The starting design is an antibody Fv that sits against a mostly helical face of its target, a DUF5678 domain-containing protein from the Parcubacteria group. Its long CDR-H3 reaches across to the neighboring strands, while CDR-H1, CDR-H2 and CDR-L3 meet the helical stretch near the target's N-terminus.

Target sequence: MSEKFIGKNIKLSLEFDRYLSKHPDTFKKIPKGACVVITVKGDDAFNRQSKILVDKTRTKTRKCIEARKEGSRWILQPSAV

Starting design: VH: QVQLVQSGAEVKKPGSSVKVSCKASGGSVSLGIISWVRQAPGQGLEWMGWILSSEDVINYAQKFQGRVIITADESSNTAYMELNSLKSEDTAVYYCAKAKADFVGLTIPTYTLRMDIWGQGTMVTVSS VL: DIVLTQTPLSLPVSLGDQASISCRSSQSLLASDGNNYLHWYLQKPGQSPKLLIYKASNRASGVPDRFSGSGSGTDFTLKISRVEAEDLGVYFCSQGHVRPPITFGAGTKLELK

Computed backbone of the complex, before any changes:
């Protein structure tokens, strides 16, 4: 994984965590133990690497939730990974 | 291979401020993640904060929130730590360290850091 | 915050002795990928700390094989099979989650009897 991808993914993971702390109803929609993959609208290269990384690191066959950043919003949706 | 070179020792009065620099050189160098750790004489290691300047991410230890300012200049590959309102208890060696991040697949994707490369340390003495 | 408790705080040895240092974490450091994210640093007298062992059991570059790390979850051990003079100094365990603060154990001073 490139340094550029790792840096962006750290930033986004912290942003999403802060978003969840301010939006408890959204946090409740994430099943306990769920696999979350972060994506950004309009950044296909990042999204591809993010999905590959999560797929390589999960240890169970559970489905993942996609947390997509769209501007200042976060959208939760089922992930194909 | 990456090296971190810190600015020289400083003697300060209580109530003043200090700014320590940490220049990265060698290797295929971006700053990456720079962490600041201090060690009072005869004591253990105390984490102060880290910066990922390429993404404008900074994380401060709660103890230092409001007194420490961590910055970086990517063009010079230099990170800085400024500690304000100095007290005698701030007498310590201040280290910068370049961290390596490991991805951890949890419910929320996260990372853990380990300090791979350390600067030589900067002694800051606070005395009246 | 994750508290790391090291024992002993001082470990007097003779050269050639086997040494063992314990680190206990207030929370499990075993991640979902099967790795334990506990690291060991050595600070020799008058020097900066240096990474010795990462992820519980992996030796950093240039570290002799007389150093070994083991453990899982909350209990971790650093062993030195035959202490040499260059091994003297203070050993710190550490964890580095990006959300809770980075923490260190109090240190174990390995010193001559």
């Amino acid at each position: 994984m490139s340094e550029k991808f790792i840096g962006k993914n750290i930033k986004l993971s912290l942003e999403f965590d802060r978003y969840l702390s301010k939006h408890p109803d959204t946090f409740k929609k994430i099943p306990k133990g769920a696999c979350v993959v972060i994506t950004v609208k309009g950044d296909d290269a990042f999204n591809r690497q993010s999905k590959i990384l999560v797929d390589k690191t999960r240890t169970k066959t559970r489905k993942c939730i996609e947390a997509r950043k769209e501007g200042s919003r976060w959208i939760l949706q089922p992930s194909a990974v | 291979q990456v090296q971190l070179v810190q600015s020289g020792a400083e003697v300060k009065k209580p109530g003043s401020s200090v700014k320590v620099s940490c220049k990265a050189s060698g290797g295929s160098v971006s700053l990456g993640i720079i962490s600041w750790v201090r060690q009072a004489p005869g004591q253990g290691l105390e984490w102060m904060g880290w910066i990922l300047s390429s993404e404008d991410v900074i994380n401060y230890a709660q103890k230092f929130q409001g007194r420490v300012i961590i910055t970086a200049d990517e063009s010079s590959n230099t990170a800085y730590m400024e500690l304000n309102s100095l007290k005698s208890e701030d007498t310590a060696v201040y280290y910068c360290a370049k961290a390596k991040a490991d991805f951890v697949g949890l419910t929320i994707p996260t990372y853990t850091l380990r300090m791979d490369i350390w600067g030589q340390g900067t002694m800051v003495t606070v005395s009246s | 915050d994750i508290v790391l408790t090291q024992t002993p705080l001082s470990l007097p040895v003779s050269l050639g002795d086997q040494a063992s240092i314990s680190c206990r974490s207030s929370q499990s450091l075993l991640a979902s990928d099967g790795n334990n994210y506990l690291h060991w640093y050595l600070q020799k007298p008058g020097q900066s700390p240096k990474l010795l062992i990462y992820k519980a059991s992996n030796r950093a570059s240039g570290v002799p094989d007389r150093f070994s790390g083991s453990g899982s979850g909350t209990d971790f051990t650093l062993k030195i099979s035959r202490v040499e003079a260059e091994d003297l100094g203070v050993y710190f365990c550490s964890q580095g989650h990006v959300r809770p603060p980075i923490t260190f154990g109090a240190g174990t001073k390995l010193e001559l009897k």

H: and L: mark the antibody's heavy and light chains, each numbered sequentially, and residues without a prefix belong to the target. All structures and binding effects here come from computation, and none has been checked by experiment.

In CDR-H3, H:Phe103 rests against Leu53 and Thr57, H:Thr107 hydrogen-bonds to the backbone of Ala34 and Val36, H:Ile108 meets Phe16 and Leu20, and H:Pro109 lies on Val36 and Ile38. H:Tyr111 and CDR-H2 cover parts of the helix from Ile6 to Leu14. At the edges, H:Ser30 hydrogen-bonds to Glu3 and L:Arg99 forms a salt bridge with Asp17. Each mutant is built on the working design, meaning the best so far, and compared with it.

The first mutant, H:I33T, changes a CDR-H1 isoleucine that only grazes Ile10. Predicted affinity falls sharply, and the mutant cannot be placed on the target with confidence. So faint a contact hardly explains this. The isoleucine may support the surrounding loops in a way that a smaller, more polar threonine cannot.

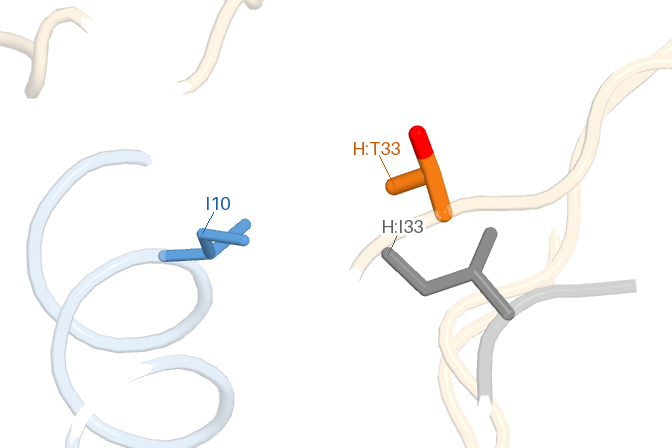
H:I33T beside Ile10, with the old side chain in gray, the new one in orange and the target in blue. Only one of the repeated predictions is pictured each time, with dashes for its possible hydrogen bonds; the text counts only contacts that most of the models share.

H:E55R replaces a CDR-H2 glutamate lying against Gly7, Lys8 and Lys11. Predicted affinity is far lower, again with no reliable pose. A likely cause is the long, positively charged arginine arriving beside two lysines, which should repel it.

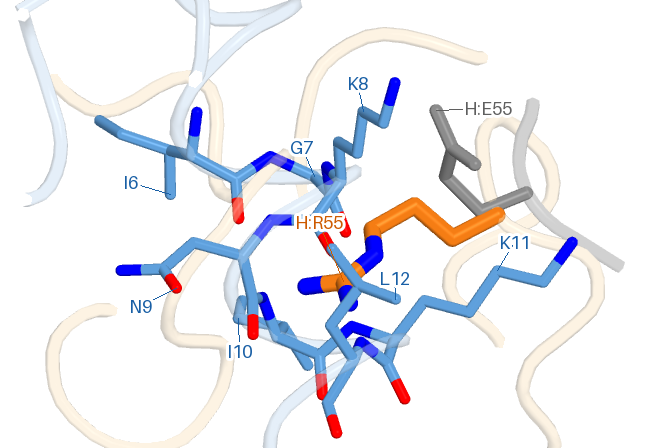
H:E55R laid onto the working design's pose, beside the target's Ile6 to Leu12.

In CDR-H3, H:Y111R exchanges a tyrosine that covers Ile6, Asn9 and Ile10 and hydrogen-bonds to Asn9. Predicted affinity falls. Arginine hydrogen-bonds to both Asn9 and Ser13 and still touches Ile10, but leaves Ile6. Nearby, H:Thr107 gains Gly33 and H:Phe103 loses Thr57. The extra hydrogen bond apparently cannot make up for a flat ring on this partly nonpolar surface.

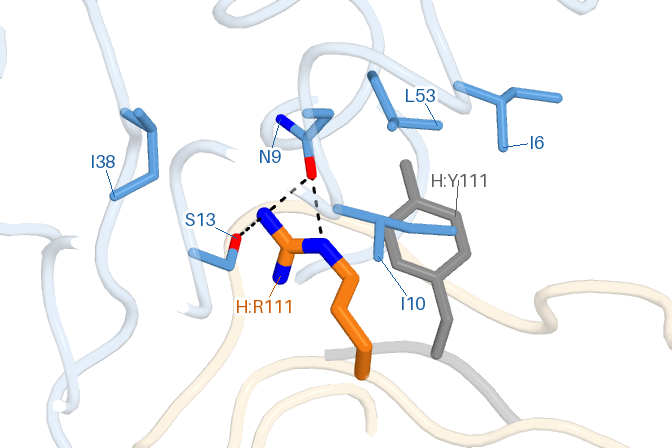
H:Y111R with Ile6, Asn9, Ile10 and Ser13.

H:Y111G removes the same side chain altogether, taking the ring away from Ile6, Asn9 and Ile10. This too lowers predicted affinity. Glycine keeps no lasting contact, and H:Phe103 trades Thr57 for Asn9. The loop probably suffers both from lost packing and from added flexibility.

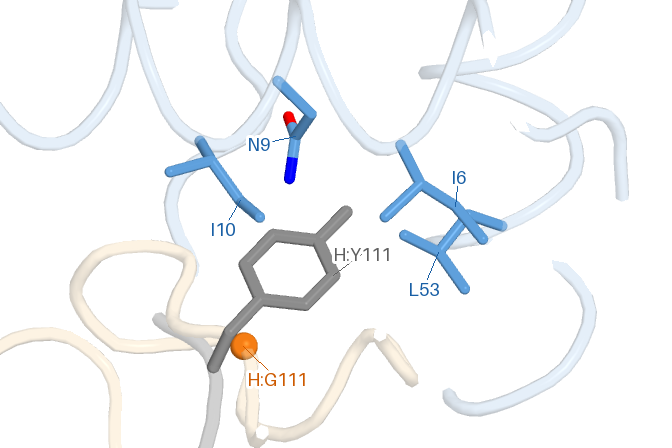
H:Y111G with Ile6, Asn9, Ile10 and Leu53.

Back in CDR-H2, H:L52Y puts a tyrosine where leucine sits against Gly7 and Ile10. Predicted affinity is lower. The ring only brushes Gly7, Ile10 and Leu14, while the H:Ser30 bond to Glu3 and the H:Ile108 contact with Leu20 disappear. A glycine lets a partner come close to a helix, and tyrosine may be too bulky for that close fit.

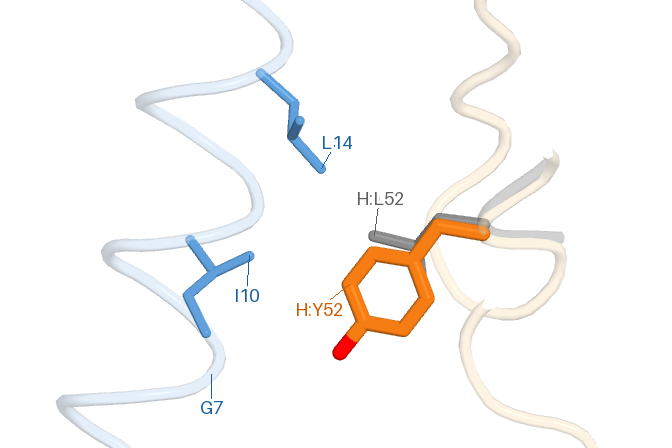
H:L52Y with Gly7, Ile10 and Leu14, the old binder laid onto the new pose.

H:P109R alters the CDR-H3 proline that lies on Val36 and Ile38. The result is a fall in predicted affinity. Arginine forms a salt bridge with Asp17 but gives up both hydrophobic partners. An exposed ion pair competes with water and often yields little, so it plausibly fails to repay the lost packing and the stiffness that proline lends a loop.

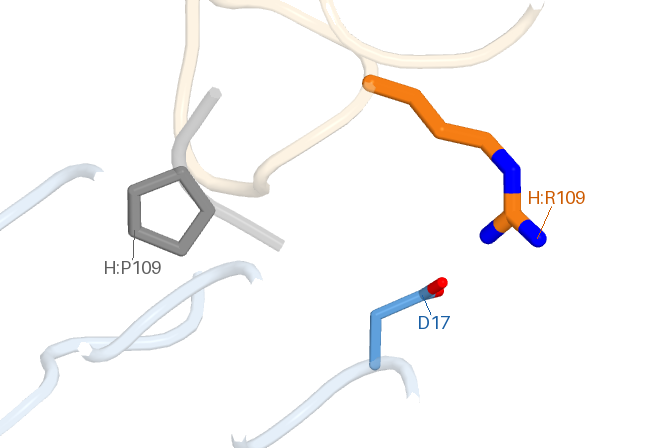
H:P109R with Asp17, the old binder laid onto the new pose.

With H:F103I, a branched aliphatic side chain replaces the ring resting on Leu53 and Thr57. Predicted affinity is about the same, and the working design stays. Isoleucine touches Met1, Ile6, Asn9, Ile10 and Leu53, and new hydrogen bonds link H:Val104 to Thr57 and H:Thr110 to Asn9 and Ser13. However, H:Ile108 loses Leu20 and H:Tyr111 no longer packs against Asn9. The gains and losses seem to cancel.

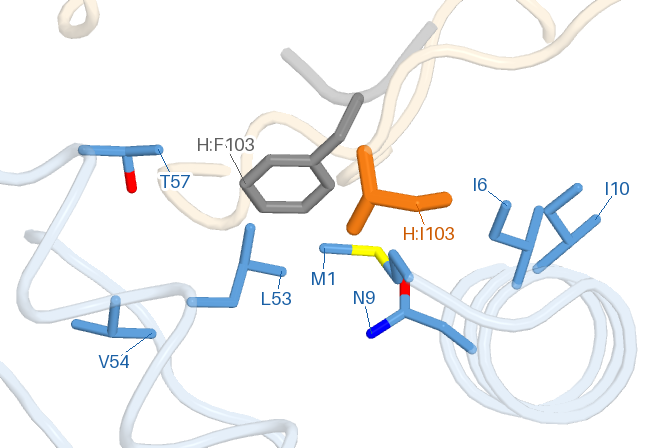
H:F103I among Met1, Ile6, Asn9, Ile10, Leu53 and Thr57.

H:E55H revisits the glutamate beside Gly7, Lys8 and Lys11. Predicted affinity holds roughly steady, so the glutamate remains. Histidine keeps all three contacts, and L:Val98 picks up Ile10. Since histidine is mostly neutral, a negative charge appears to be dispensable here despite the nearby lysines.

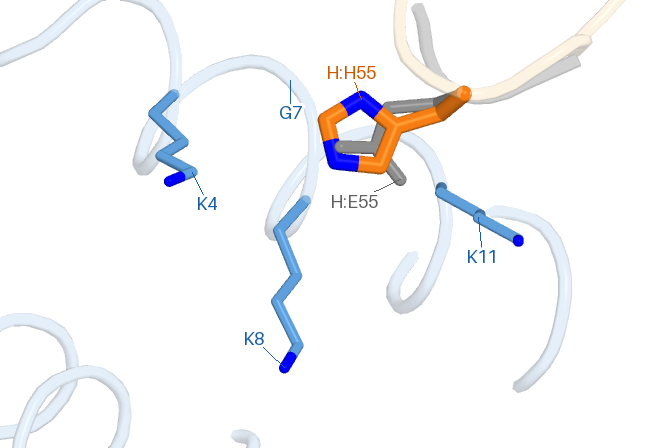
H:E55H with Lys4, Gly7, Lys8 and Lys11.

On the light chain, L:V98I adds one carbon to a CDR-L3 valine touching Leu14. Predicted affinity rises, and this mutant becomes the working design. Isoleucine has the same partner, so no new contact accounts for the gain. It probably fills the space beside Leu14 more completely while keeping valine's branched shape.

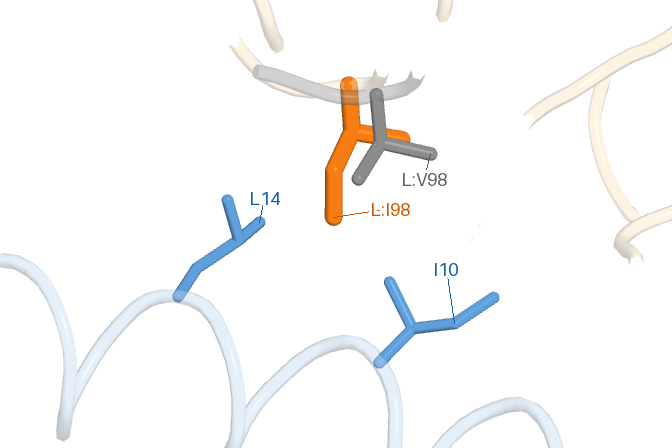
L:V98I with Ile10 and Leu14.

H:F103L tries leucine in place of the phenylalanine on Leu53 and Thr57. Predicted affinity comes out lower. Leucine keeps both partners and H:Lys98 gains a salt bridge with Glu3, but the backbone hydrogen bond between H:Thr107 and Val36 is lost. Isoleucine was tolerated earlier, so the missing ring is an unlikely sole cause. Side-chain shape may instead influence how the loop meets the strand.

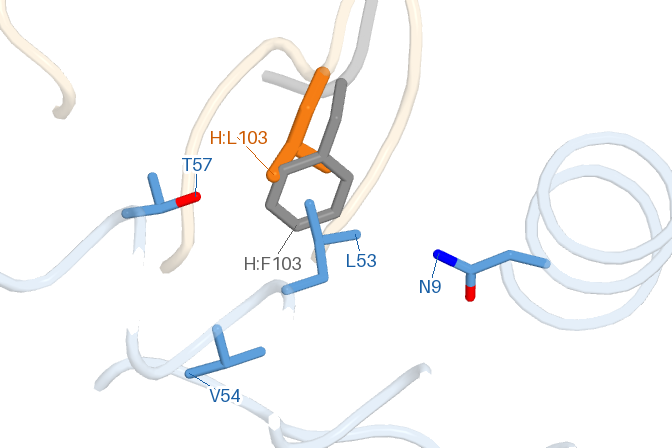
H:F103L with Asn9, Leu53, Val54 and Thr57.

H:Y111H changes the tyrosine that, in the current working design, lies against Asn9 and Ile10 and hydrogen-bonds to Asn9. Predicted affinity is essentially unchanged, and tyrosine is retained. Histidine preserves the packing without the hydrogen bond. Taken with the arginine and glycine mutants, this suggests that the flat ring matters more than the bond.

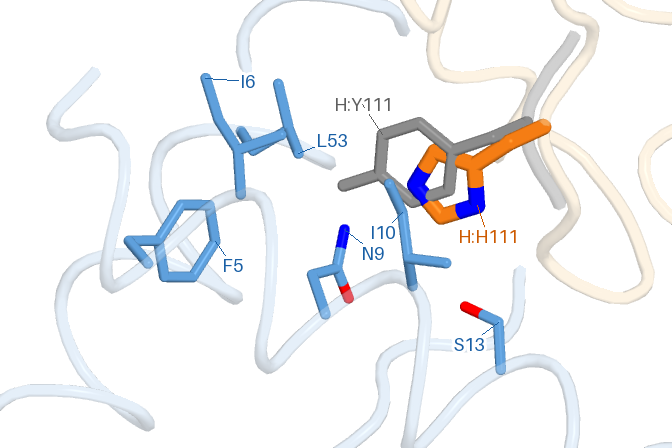
H:Y111H with Ile6, Asn9, Ile10 and Ser13.

H:Y111K swaps that same ring on Asn9 and Ile10 for a lysine. Predicted affinity falls steeply. Lysine touches only Ser13, and the loop rearranges: H:Phe103 gains Ile6 and Asn9, and H:Leu106 meets Val36, while H:Thr107 and H:Pro109 lose their hold on Val36. A flexible, charged chain seems a poor substitute for the ring, and lysine lacks even the hydrogen bonds that arginine made.

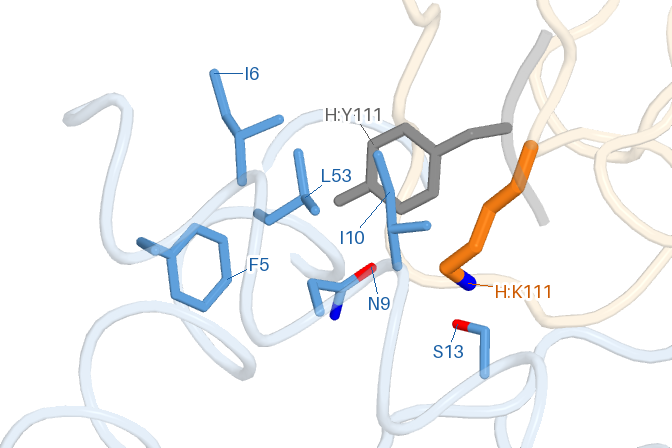
H:Y111K with Ile6, Asn9, Ile10 and Ser13.

In CDR-H2, H:V57S makes the valine against Lys11 smaller and polar. Predicted affinity is lower than the working design's. Serine still touches Lys11, and H:Glu55 gains a hydrogen bond to that lysine involving the backbone, but the distant bond between H:Thr107 and Val36 goes. Lysine has a long hydrocarbon stem, which valine probably covers better than serine does.

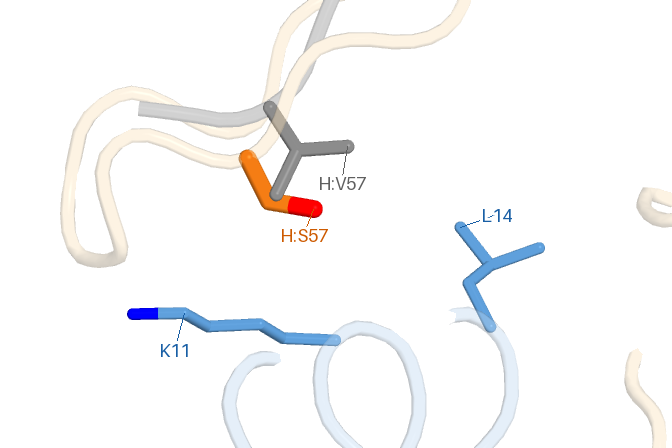
H:V57S with Lys11 and Leu14.

H:E55Q turns the glutamate next to Gly7, Lys8 and Lys11 into its neutral amide. Predicted affinity hardly moves, and the mutation is not carried forward. All three contacts persist. With glutamate, histidine and glutamine performing alike, the arginine result is better read as an unfavorable addition than as the loss of a needed charge.

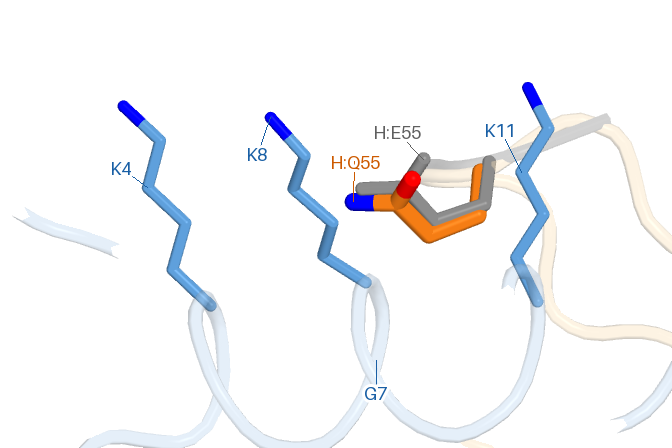
H:E55Q with Lys4, Gly7, Lys8 and Lys11.

L:P100R replaces a CDR-L3 proline that has no consistent contact with the target. Predicted affinity is higher, and the mutation joins L:V98I in the working design. Arginine makes no consistent contact either. Instead, H:Leu106 gains Val54 and H:Ile108 gains Ser13 and Asp17, while L:Ile98 leaves Leu14. The effect looks indirect, perhaps a change in CDR-L3 that lets CDR-H3 settle differently. Whether it comes from removing proline or adding arginine is unresolved.

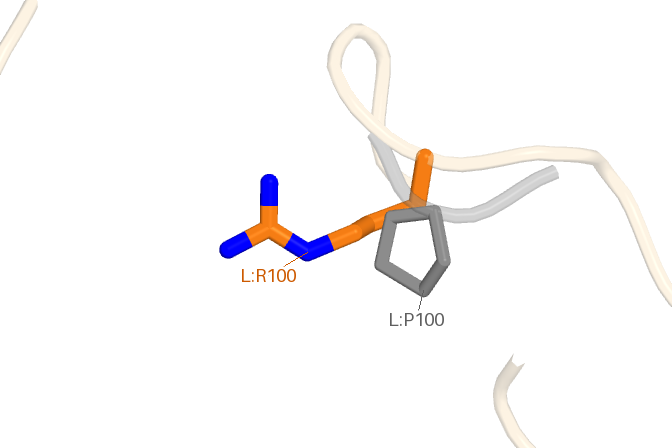
L:P100R, with no target residue near enough to be drawn.

H:T107G strips the side chain from a CDR-H3 threonine whose backbone hydrogen-bonds to that of Val36. Predicted affinity rises, and the working design takes on this mutation as well. Glycine keeps the bond, H:Trp50 regains contact with Leu14, and H:Leu106 loses a backbone bond of its own to Val36. Because the interaction uses only the main chain, glycine may preserve it while easing crowding or strain beside the strand.

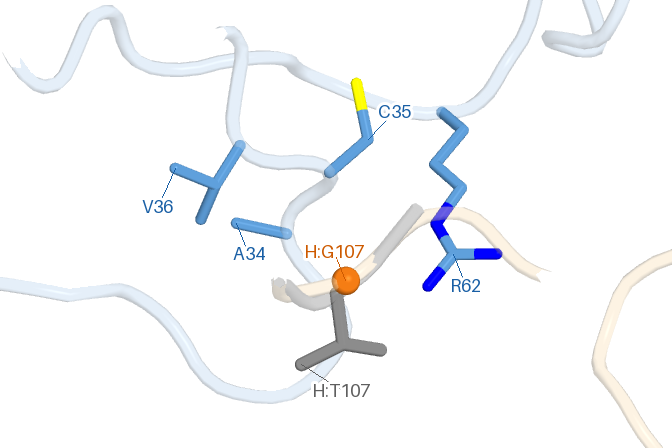
H:T107G with Ala34, Cys35, Val36 and Arg62.

L:I98G removes the isoleucine side chain in CDR-L3, which by now rests on Ile10. Predicted affinity is much lower, and the antibody shifts on the target. Glycine holds no contact. H:Phe103 moves from Thr57 to Asn9 and Ile10, H:Leu106 loses Val54, and the backbone bond of H:Gly107 slips from Val36 to Ala34. Together with the gain from valine to isoleucine, this suggests that hydrophobic bulk here helps seat the whole antibody.

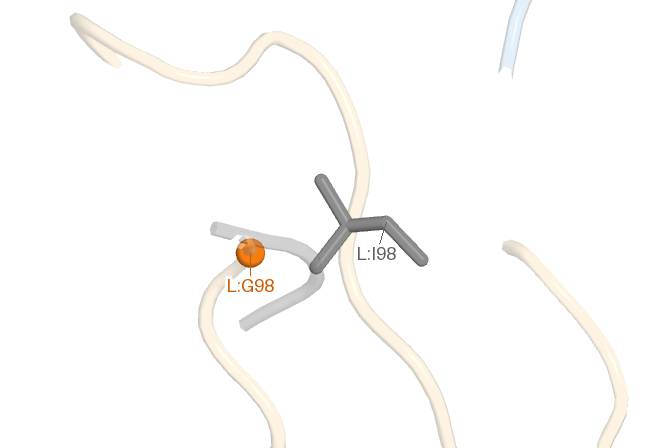
L:I98G with the old binder laid onto the new pose and no target residue near enough to be drawn.

The best design overall therefore carries L:V98I, L:P100R and H:T107G. Its predicted affinity is far higher than that of the starting design, and its interface is modeled with confidence.

Final design: VH: QVQLVQSGAEVKKPGSSVKVSCKASGGSVSLGIISWVRQAPGQGLEWMGWILSSEDVINYAQKFQGRVIITADESSNTAYMELNSLKSEDTAVYYCAKAKADFVGLGIPTYTLRMDIWGQGTMVTVSS VL: DIVLTQTPLSLPVSLGDQASISCRSSQSLLASDGNNYLHWYLQKPGQSPKLLIYKASNRASGVPDRFSGSGSGTDFTLKISRVEAEDLGVYFCSQGHIRRPITFGAGTKLELK

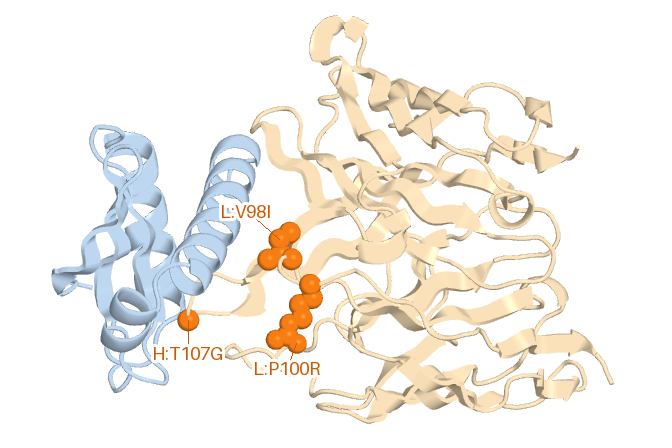
The final complex, with the target in pale blue, the antibody in pale orange and the mutated side chains as orange spheres.

For this target, the predictions favor close, largely nonpolar coverage of the helix around Ile10 and Leu14. That means isoleucine at L:98, a ring such as tyrosine or histidine at H:111 over Asn9 and Ile10, leucine rather than tyrosine at H:52 by Gly7, and valine rather than serine at H:57 against Lys11. H:55 accepts an acidic or neutral polar side chain. H:Ile33 is worth keeping despite its minimal contact.

Across the rest of the site, the models favor glycine at H:107 for backbone pairing with Val36, proline at H:109 against Ile38, and phenylalanine at H:103 by Leu53, where isoleucine is also tolerated. Arginine is preferred to proline at L:100, apparently for indirect reasons. H:Ser30, H:Trp50, H:Leu106, H:Ile108 and L:Arg99 also carry the final interface, but were never varied.

The predictions argue against arginine beside Lys8 and Lys11, against long positive side chains in place of H:Pro109 or H:Tyr111, and against glycine at H:111 or L:98, where the side chain does the packing. They also disfavor leucine at H:103, and more generally, trading a snug hydrophobic contact or the Val36 backbone bond for a new polar interaction.